Fitting a minibinder to the loops of RlpA

A site built mostly from loops poses a mixed chemical problem. Exposed backbone groups need hydrogen-bond partners once water is displaced, while neighbouring aromatic rings and prolines offer nonpolar surface to cover. The bacterial endolytic peptidoglycan transglycosylase RlpA presented such a site to a helical minibinder of 92 residues. All structures and binding outcomes here were computed, with no measured affinities behind them.

The target sequence was: MIKLTATLRTLLTASCLLAAAPLASAHSGSVTKTFEGAASWYGPGFHGRQTANGEIYDMNSLTAAHPSLPFGTRVRVTNEATNESAVVRINDRGPYAKGRIIDLSKGAAEDIGLLSSGVARVTVEVLSNA

The starting binder was: MTLEELKEEFIKFMEEQYKKVGLPEEFEKAKKSFLAALKEAEKKGSRKEYISVHYGANSSLAHAMEQKGGFDEEYKKKQDEFEDKFEELKAQ

Structure prediction before any mutation:
């Protein structure tokens, strides 16, 4: 009787250990609405003035103006030219001009590469609570 | 029109609108910051940045007008006219 058994390893499985990525995506909240249009930013000299929700505008904070979204709403703004994004909180009203859908704080505009152009086409994604 | 003429016309527009809604000190602060930012754009030789400073100042003025009830049809028409000038001069 022959009792020689060398057990070869079974086929390697391709490990798809991606467990962290799906959970990280869900943590940022869900997109409930999407808008497209022009964005601009607050110019020099507005820093320290009161916004429509009663806060003091801080040009370095990630905030924005929208004509109708509730104050405190979080949106992701993506500059279509740079493909860079920032999440901002709505704390002000406007803009009311020529297909402009959002005005960004200076800091947010800088983060998405909008500062030098003054105006750019953006996608705005309304984020729900996670 | 020239970039210098645009700057002068826009400063006059800011003065008119800020004072209309009782914000003369805010006009002076806005003018100071605007001129400083334009000087920085001139040092870089950037026409694009020079015009961008005007877009930013126009947005700041708009928000002040909205909050003070000065965002009427006359203001909106002038705001739109200036944005057309910004685009025209940016393209040169």
């Amino acid at each position: 009787m022959i009792k020689l058994t060398a057990t070869l390893r079974t086929l390697l499985t391709a490990s798809c250990l991606l467990a962290a990525a799906p959970l990280a995506s869900a943590h940022s909240g869900s997109v409930t609405k999407t808008f497209e249009g022009a964005a601009s930013w607050y110019g020099p000299g507005f820093h320290g003035r009161q916004t429509a929700n009663g806060e003091i505008y801080d040009m370095n904070s990630l905030t924005a103006a929208h004509p109708s979204l509730p104050f405190g709403t979080r949106v992701r703004v993506t500059n279509e030219a740079t493909n860079e994004s920032a999440v901002v909180r709505i704390n002000d009203r406007g803009p009311y001009a020529k297909g402009r859908i959002i005005d960004l704080s200076k800091g947010a505009a800088e983060d998405i590469g909008l500062l030098s152009s003054g105006v750019a086409r953006v996608t705005v994604e309304v984020l729900s609570n996670a | 029109m020239t970039l210098e003429e645009l700057k002068e016309e826009f400063i006059k527009f800011m003065e008119e609108q800020y004072k209309k809604v009782g914000l003369p000190e805010e006009f002076e602060k806005a003018k100071k910051s605007f001129l400083a930012a334009l000087k920085e754009a001139e040092k870089k030789g950037s026409r694009k940045e020079y015009i961008s400073v005007h877009y930013g100042a126009n947005s700041s003025l708009a928000h002040a007008m909205e909050q003070k009830g000065g965002f009427d049809e006359e203001y909106k028409k002038k705001q739109d006219e200036f944005e057309d000038k910004f685009e025209e001069l940016k393209a040169q």

At the start, the binder's third helix supplied most of the interface, running from Ser52, beside target Leu115 and Gly118, to Glu66 and Gln67, beside target Tyr96 and Gln50. Helix 2 touched target Pro44, and Glu83 in helix 4 formed a salt bridge with target Arg100. Each step made a change to the template, meaning the best design so far, and was judged against it.

When it came to the first change, D84G, predicted binding got worse. Binder Asp84, in helix 4, had no lasting contact with the target, yet the glycine variant could not be placed with confidence. Contacts did not explain this, although glycine's flexibility may have destabilized the helix. The starting design remained the template.

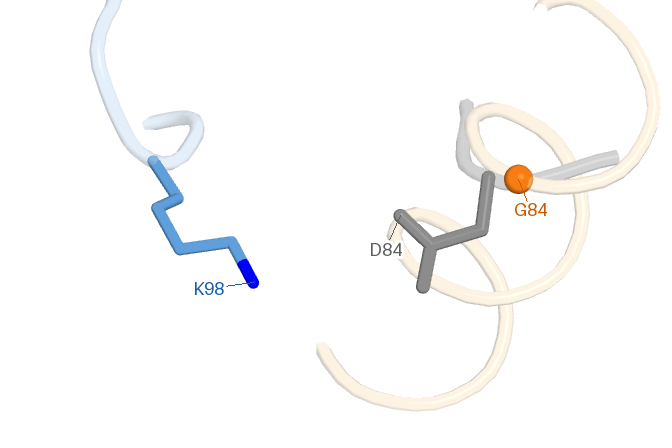
D84G is shown near target Lys98, with the old side chain in gray, the new residue in orange and the target's residues in blue. Here and below, any dashes link polar atoms that lie close in one sampled model; the description keeps to bonds found in a majority of the models.

With E66H, affinity was predicted to increase greatly. Glu66, in binder helix 3, had lain against target Tyr96 and hydrogen-bonded to it, and histidine did the same. The kinds of contact therefore did not account for the gain. Possibly a largely neutral side chain cost less to remove from water than a carboxylate. His66 entered the template.

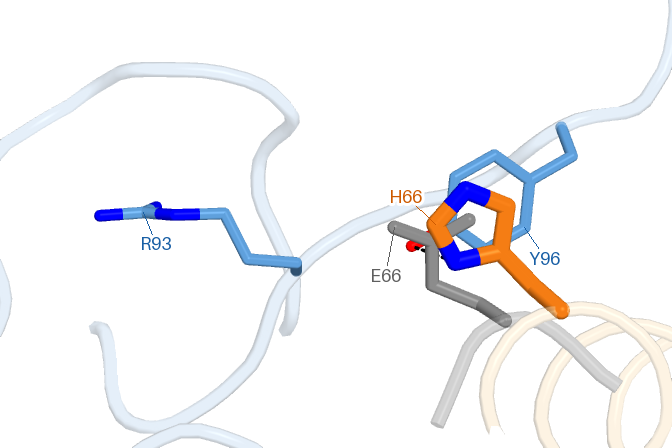
E66H is shown with target Arg93 and Tyr96.

H66F was a probable impairment to binding. Phenylalanine still leaned on target Tyr96 but could not hydrogen-bond to it. Elsewhere, binder Asp84 gained a salt bridge to target Lys98, while binder Glu26, Ser52 and Val53 lost contacts with target Arg49, Trp41 and Pro44, respectively. The larger ring may have shifted how the binder sat, and His66 stayed.

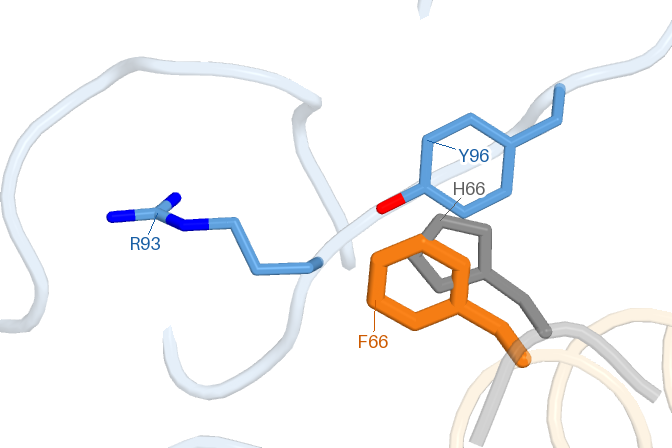
H66F is shown with target Arg93 and Tyr96.

The computed binding call for Q67T was a large loss. From helix 3, binder Gln67 had hydrogen-bonded to target Arg49 and the backbone of Gln50, whereas threonine held no steady contact. Although also polar, threonine was probably too short to reach these partners. The template kept glutamine.

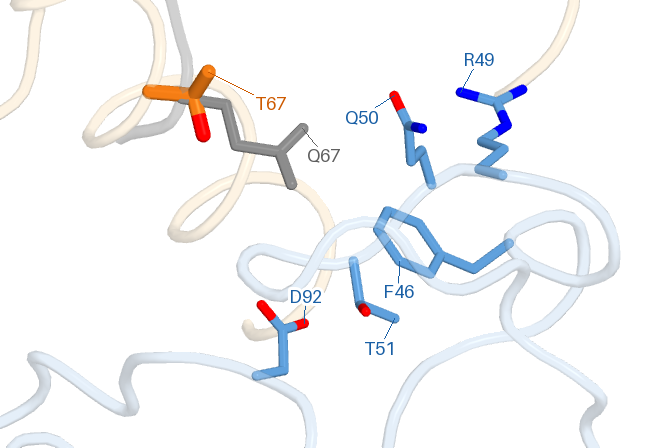
Q67T is shown among target Phe46, Arg49, Gln50, Thr51 and Asp92.

When A37L was introduced, modelled binding improved greatly. Ala37, in binder helix 2, had only grazed target Pro44, while leucine settled against both Pro44 and Lys106. Binder Ser33 and Ser60 also gained hydrogen bonds to the target backbone at Gly45 and Pro44, though some other contacts lapsed. Proline rings and the carbon stems of lysines are both nonpolar, so leucine plausibly filled a gap with matching surface. It was carried forward.

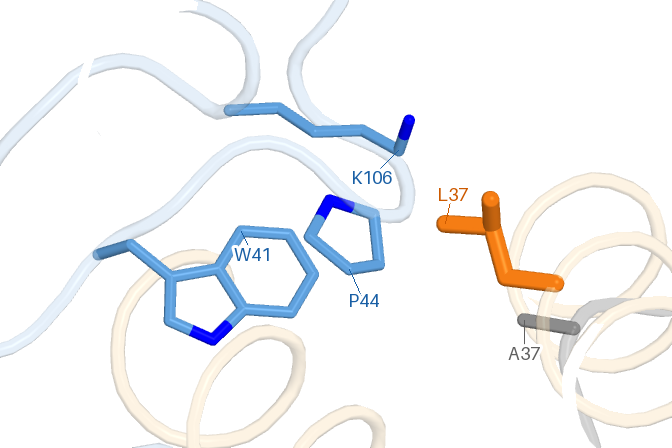
A37L is shown with target Trp41, Pro44 and Lys106.

As for S52K, predicted binding got much worse. The small hydroxyl-bearing Ser52 of the binder had hydrogen-bonded to target Trp41 and the backbone of Leu115 and Gly118. With lysine, no reliable bound arrangement emerged. A long, charged side chain probably could not fit where serine approached the loop so closely, and serine was retained.

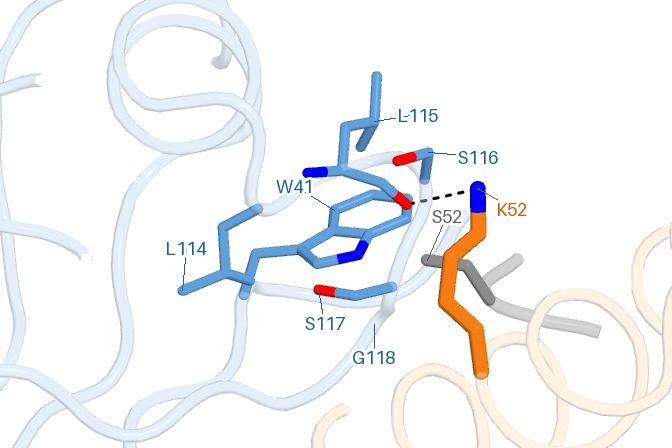
S52K is shown with target Trp41 and the loop from Leu114 to Gly118.

In the case of S59A, affinity was expected to decrease. Ser59, midway along binder helix 3, had touched target Tyr42 and hydrogen-bonded to the backbone of Trp41. Alanine preserved the ring contact but lost the bond, which suggested that a polar group was useful here. The template stood.

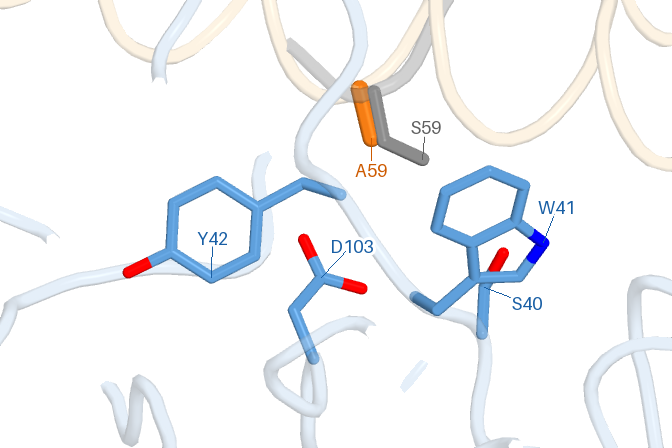
S59A is shown with target Ser40, Trp41, Tyr42 and Asp103.

A64I came out as a probable improvement in binding. Ala64, in binder helix 3, had scarcely reached target Phe46 and Arg49, and isoleucine rested against both. Binder Ala30 and Ser60 gained packing contacts as Ser33 and Gln67 lost some. Covering the phenyl ring and the arginine's stem with more hydrocarbon was the likely benefit, and Ile64 joined the template.

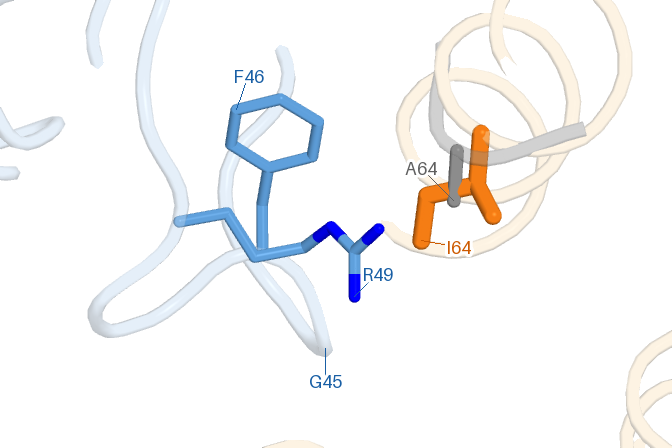
A64I is shown with target Gly45, Phe46 and Arg49.

For I64W, the predicted binding call was a loss. Tryptophan kept the contacts with target Phe46 and Arg49 and even added a hydrogen bond to the Gly45 backbone. However, binder Ala30 came away from target Gly45, and binder Ser60 from target Phe46. The bulky indole may have cost its neighbours more than it contributed, so isoleucine stayed.

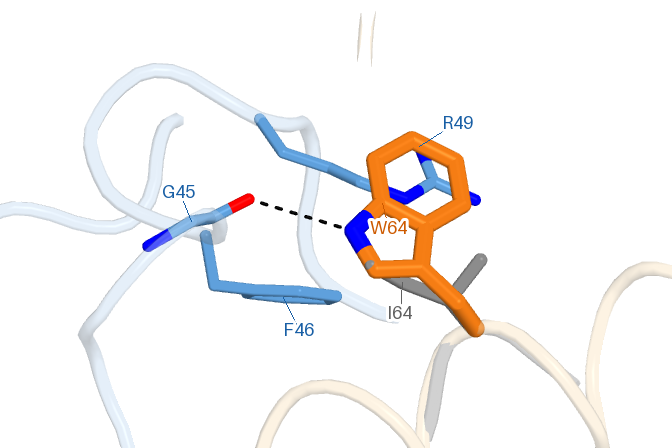
I64W is shown with target Gly45, Phe46 and Arg49.

Once V53Y was introduced, computed binding weakened. Val53, in binder helix 3, had just brushed target Trp41 and Pro44, and tyrosine made fuller contact with Trp41. Despite some gains elsewhere, binder Ala30 and Ser33 lost their hold on target Gly45, and binder Ser60 left target Phe46. The added bulk perhaps nudged helix 2 off the loop. The change was dropped.

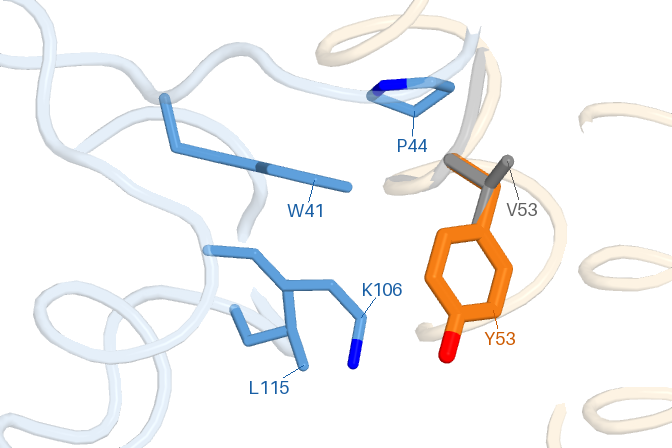
V53Y is shown with target Trp41, Pro44, Lys106 and Leu115.

When it came to G56M, modelled binding got far worse. Gly56, in binder helix 3, had lightly faced the target stretch from Trp41 to Pro44. Methionine pressed against Trp41, Tyr42 and Gly43, but binder Ser52 lost a hydrogen bond to target Trp41, and binder Ala30 and Ala57 lost their packing. Having no side chain here probably let the helix lie close to the loop. Glycine remained.

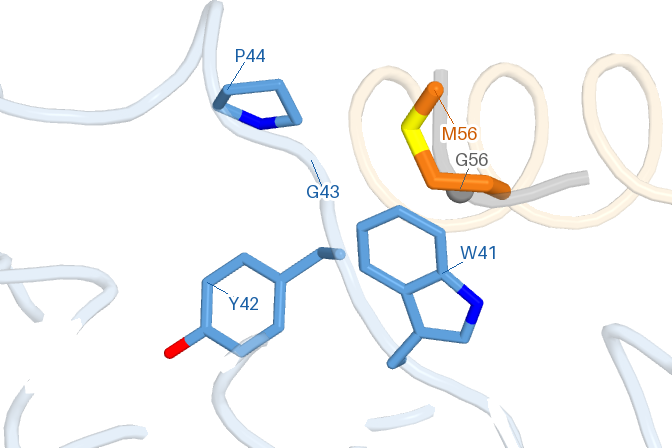
G56M is shown with target Trp41, Tyr42, Gly43 and Pro44.

With S59N, affinity was expected to increase. In this template, binder Ser59 only rested on target Tyr42, without its earlier backbone bond. Asparagine kept that contact and hydrogen-bonded to target Ser40 and the Trp41 backbone. Its longer amide apparently reached polar partners that serine held unreliably and alanine could not engage. Asn59 was adopted.

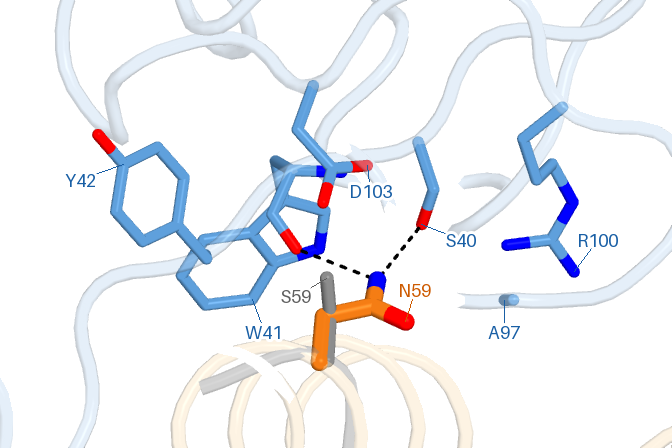
S59N is shown with target Ser40, Trp41, Tyr42 and nearby residues.

E87R was a probable wash for binding. Neither glutamate nor arginine at this position in binder helix 4 made a persistent target contact, which presumably explained why reversing the charge mattered so little. The template kept Glu87.

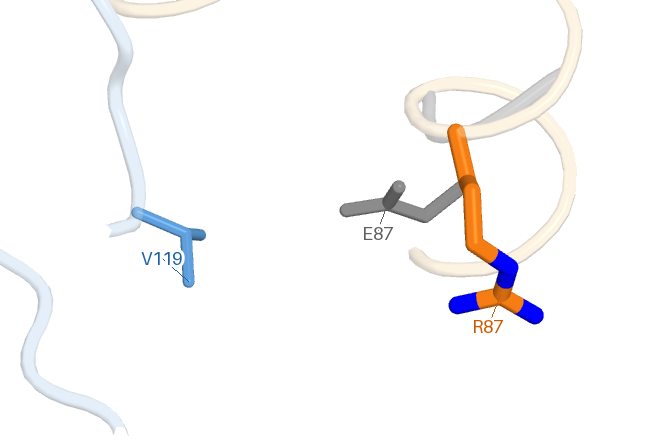
E87R is shown with target Val119.

The computed binding call for Y55L was essentially no change. Tyr55, in binder helix 3, had covered target Gly118 and Val119, while leucine reached only Gly118. Binder Ser52 lost some hydrogen bonding, but binder Lys48, Glu49 and Ser52 picked up packing around target Leu115 and Ser116. These shifts may have cancelled out, and tyrosine stayed.

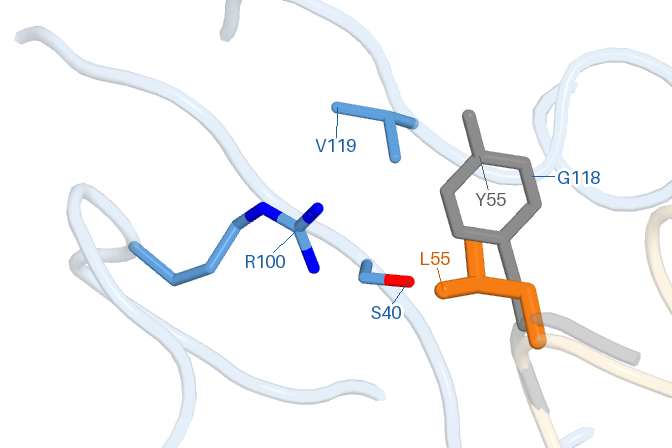
Y55L is shown with target Ser40, Arg100, Gly118 and Val119.

When H63V was introduced, predicted binding weakened sharply. His63, in binder helix 3, had nestled among target Tyr42, Phe46 and Tyr96 while hydrogen-bonding to Asp103 and the Arg93 backbone. The valine variant gave no trustworthy placement. Valine offers neither a flat ring nor polar side-chain atoms, and this pocket probably rewarded both. Histidine was kept.

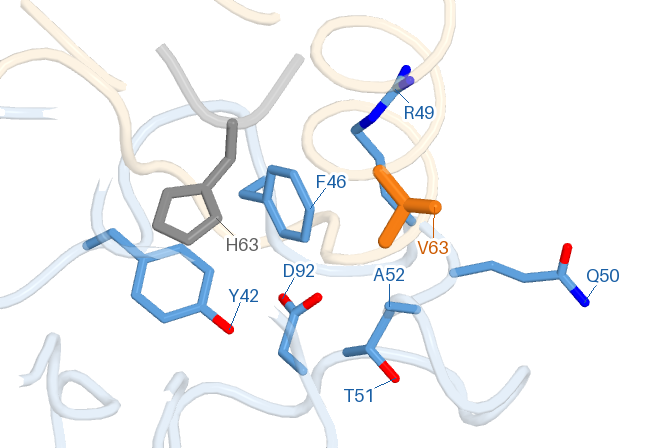
H63V, laid onto the earlier design's pose, is shown with target Tyr42, Phe46, Asp92 and the stretch from Arg49 to Ala52.

In the case of Y55F, affinity was predicted to stay put. Phenylalanine covered target Gly118 and Val119 just as binder Tyr55 had. Together with the leucine result, this suggested that nonpolar surface sufficed and the hydroxyl added little. The template was unchanged.

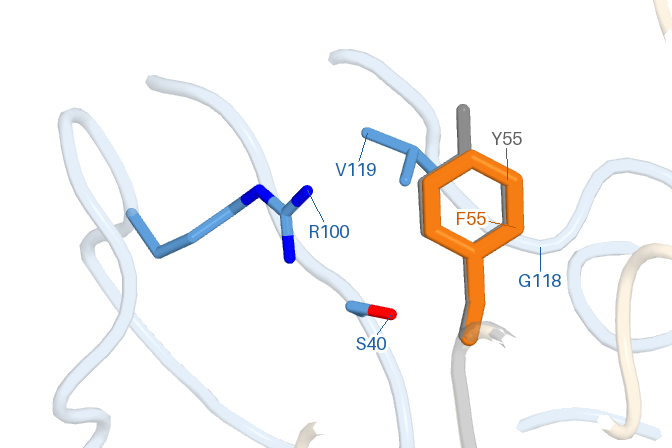
Y55F is shown with target Ser40, Arg100, Gly118 and Val119.

H66M amounted to a probable draw in binding. Methionine lay against target Tyr96 without the hydrogen bond made by binder His66, so that bond seemed dispensable, and its absence was unlikely to explain phenylalanine's poorer showing alone. Although the templates differed, the variants here fitted a preference for an uncharged side chain that was compact or flexible. His66 was retained.

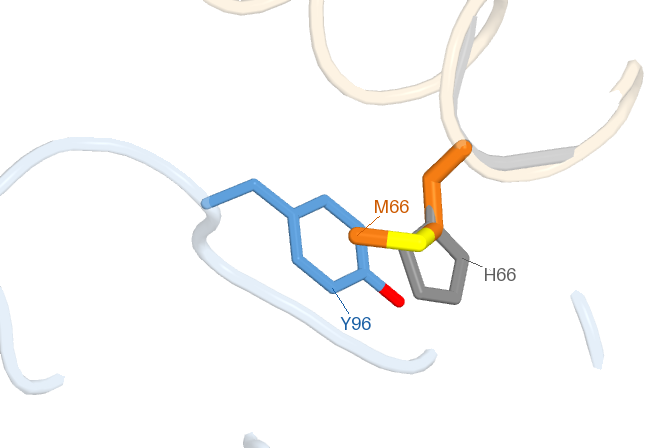
H66M is shown with target Tyr96.

The best design overall was the template carrying A37L+S59N+A64I+E66H. It was predicted to bind far better than the start, and its interface was modelled with confidence.

Its sequence was: MTLEELKEEFIKFMEEQYKKVGLPEEFEKAKKSFLALLKEAEKKGSRKEYISVHYGANNSLAHIMHQKGGFDEEYKKKQDEFEDKFEELKAQ

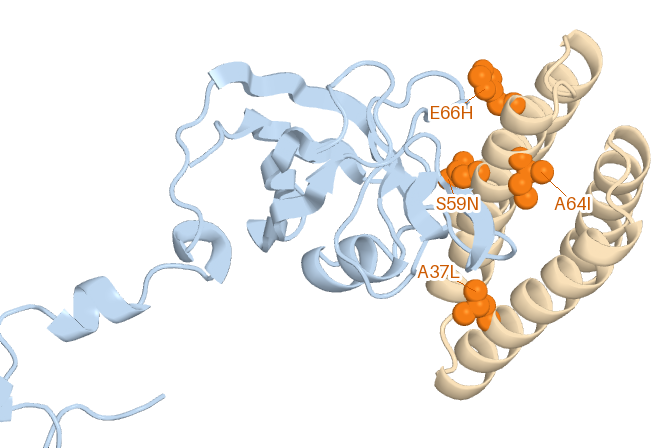
The whole final complex is shown with the target in pale blue, the binder in pale orange and the side chains that differ from the start as orange spheres.

Taken together, the predictions favored a binder whose third helix lay close to the target's loops and met their backbone with polar groups of suitable length. On the binder, that meant a small serine at 52, asparagine at 59, histidine in the aromatic pocket at 63 and a long glutamine at 67, with glycine at 56 leaving room for the approach. Medium-sized hydrophobic residues did well alongside them, with Leu37 against target Pro44 and Lys106, and Ile64 against target Phe46 and Arg49. Histidine or methionine at binder position 66 suited target Tyr96, while position 55 accepted tyrosine, phenylalanine or leucine.

The predictions disfavored large side chains at binder positions 52, 53 and 56, tryptophan at 64, glutamate or phenylalanine at 66, and glycine at 84. They also penalized shortening the polar side chains at 59, 63 and 67. Extra contact at a single position was not enough, since several bulky replacements gained it while the design as a whole was predicted to bind less well.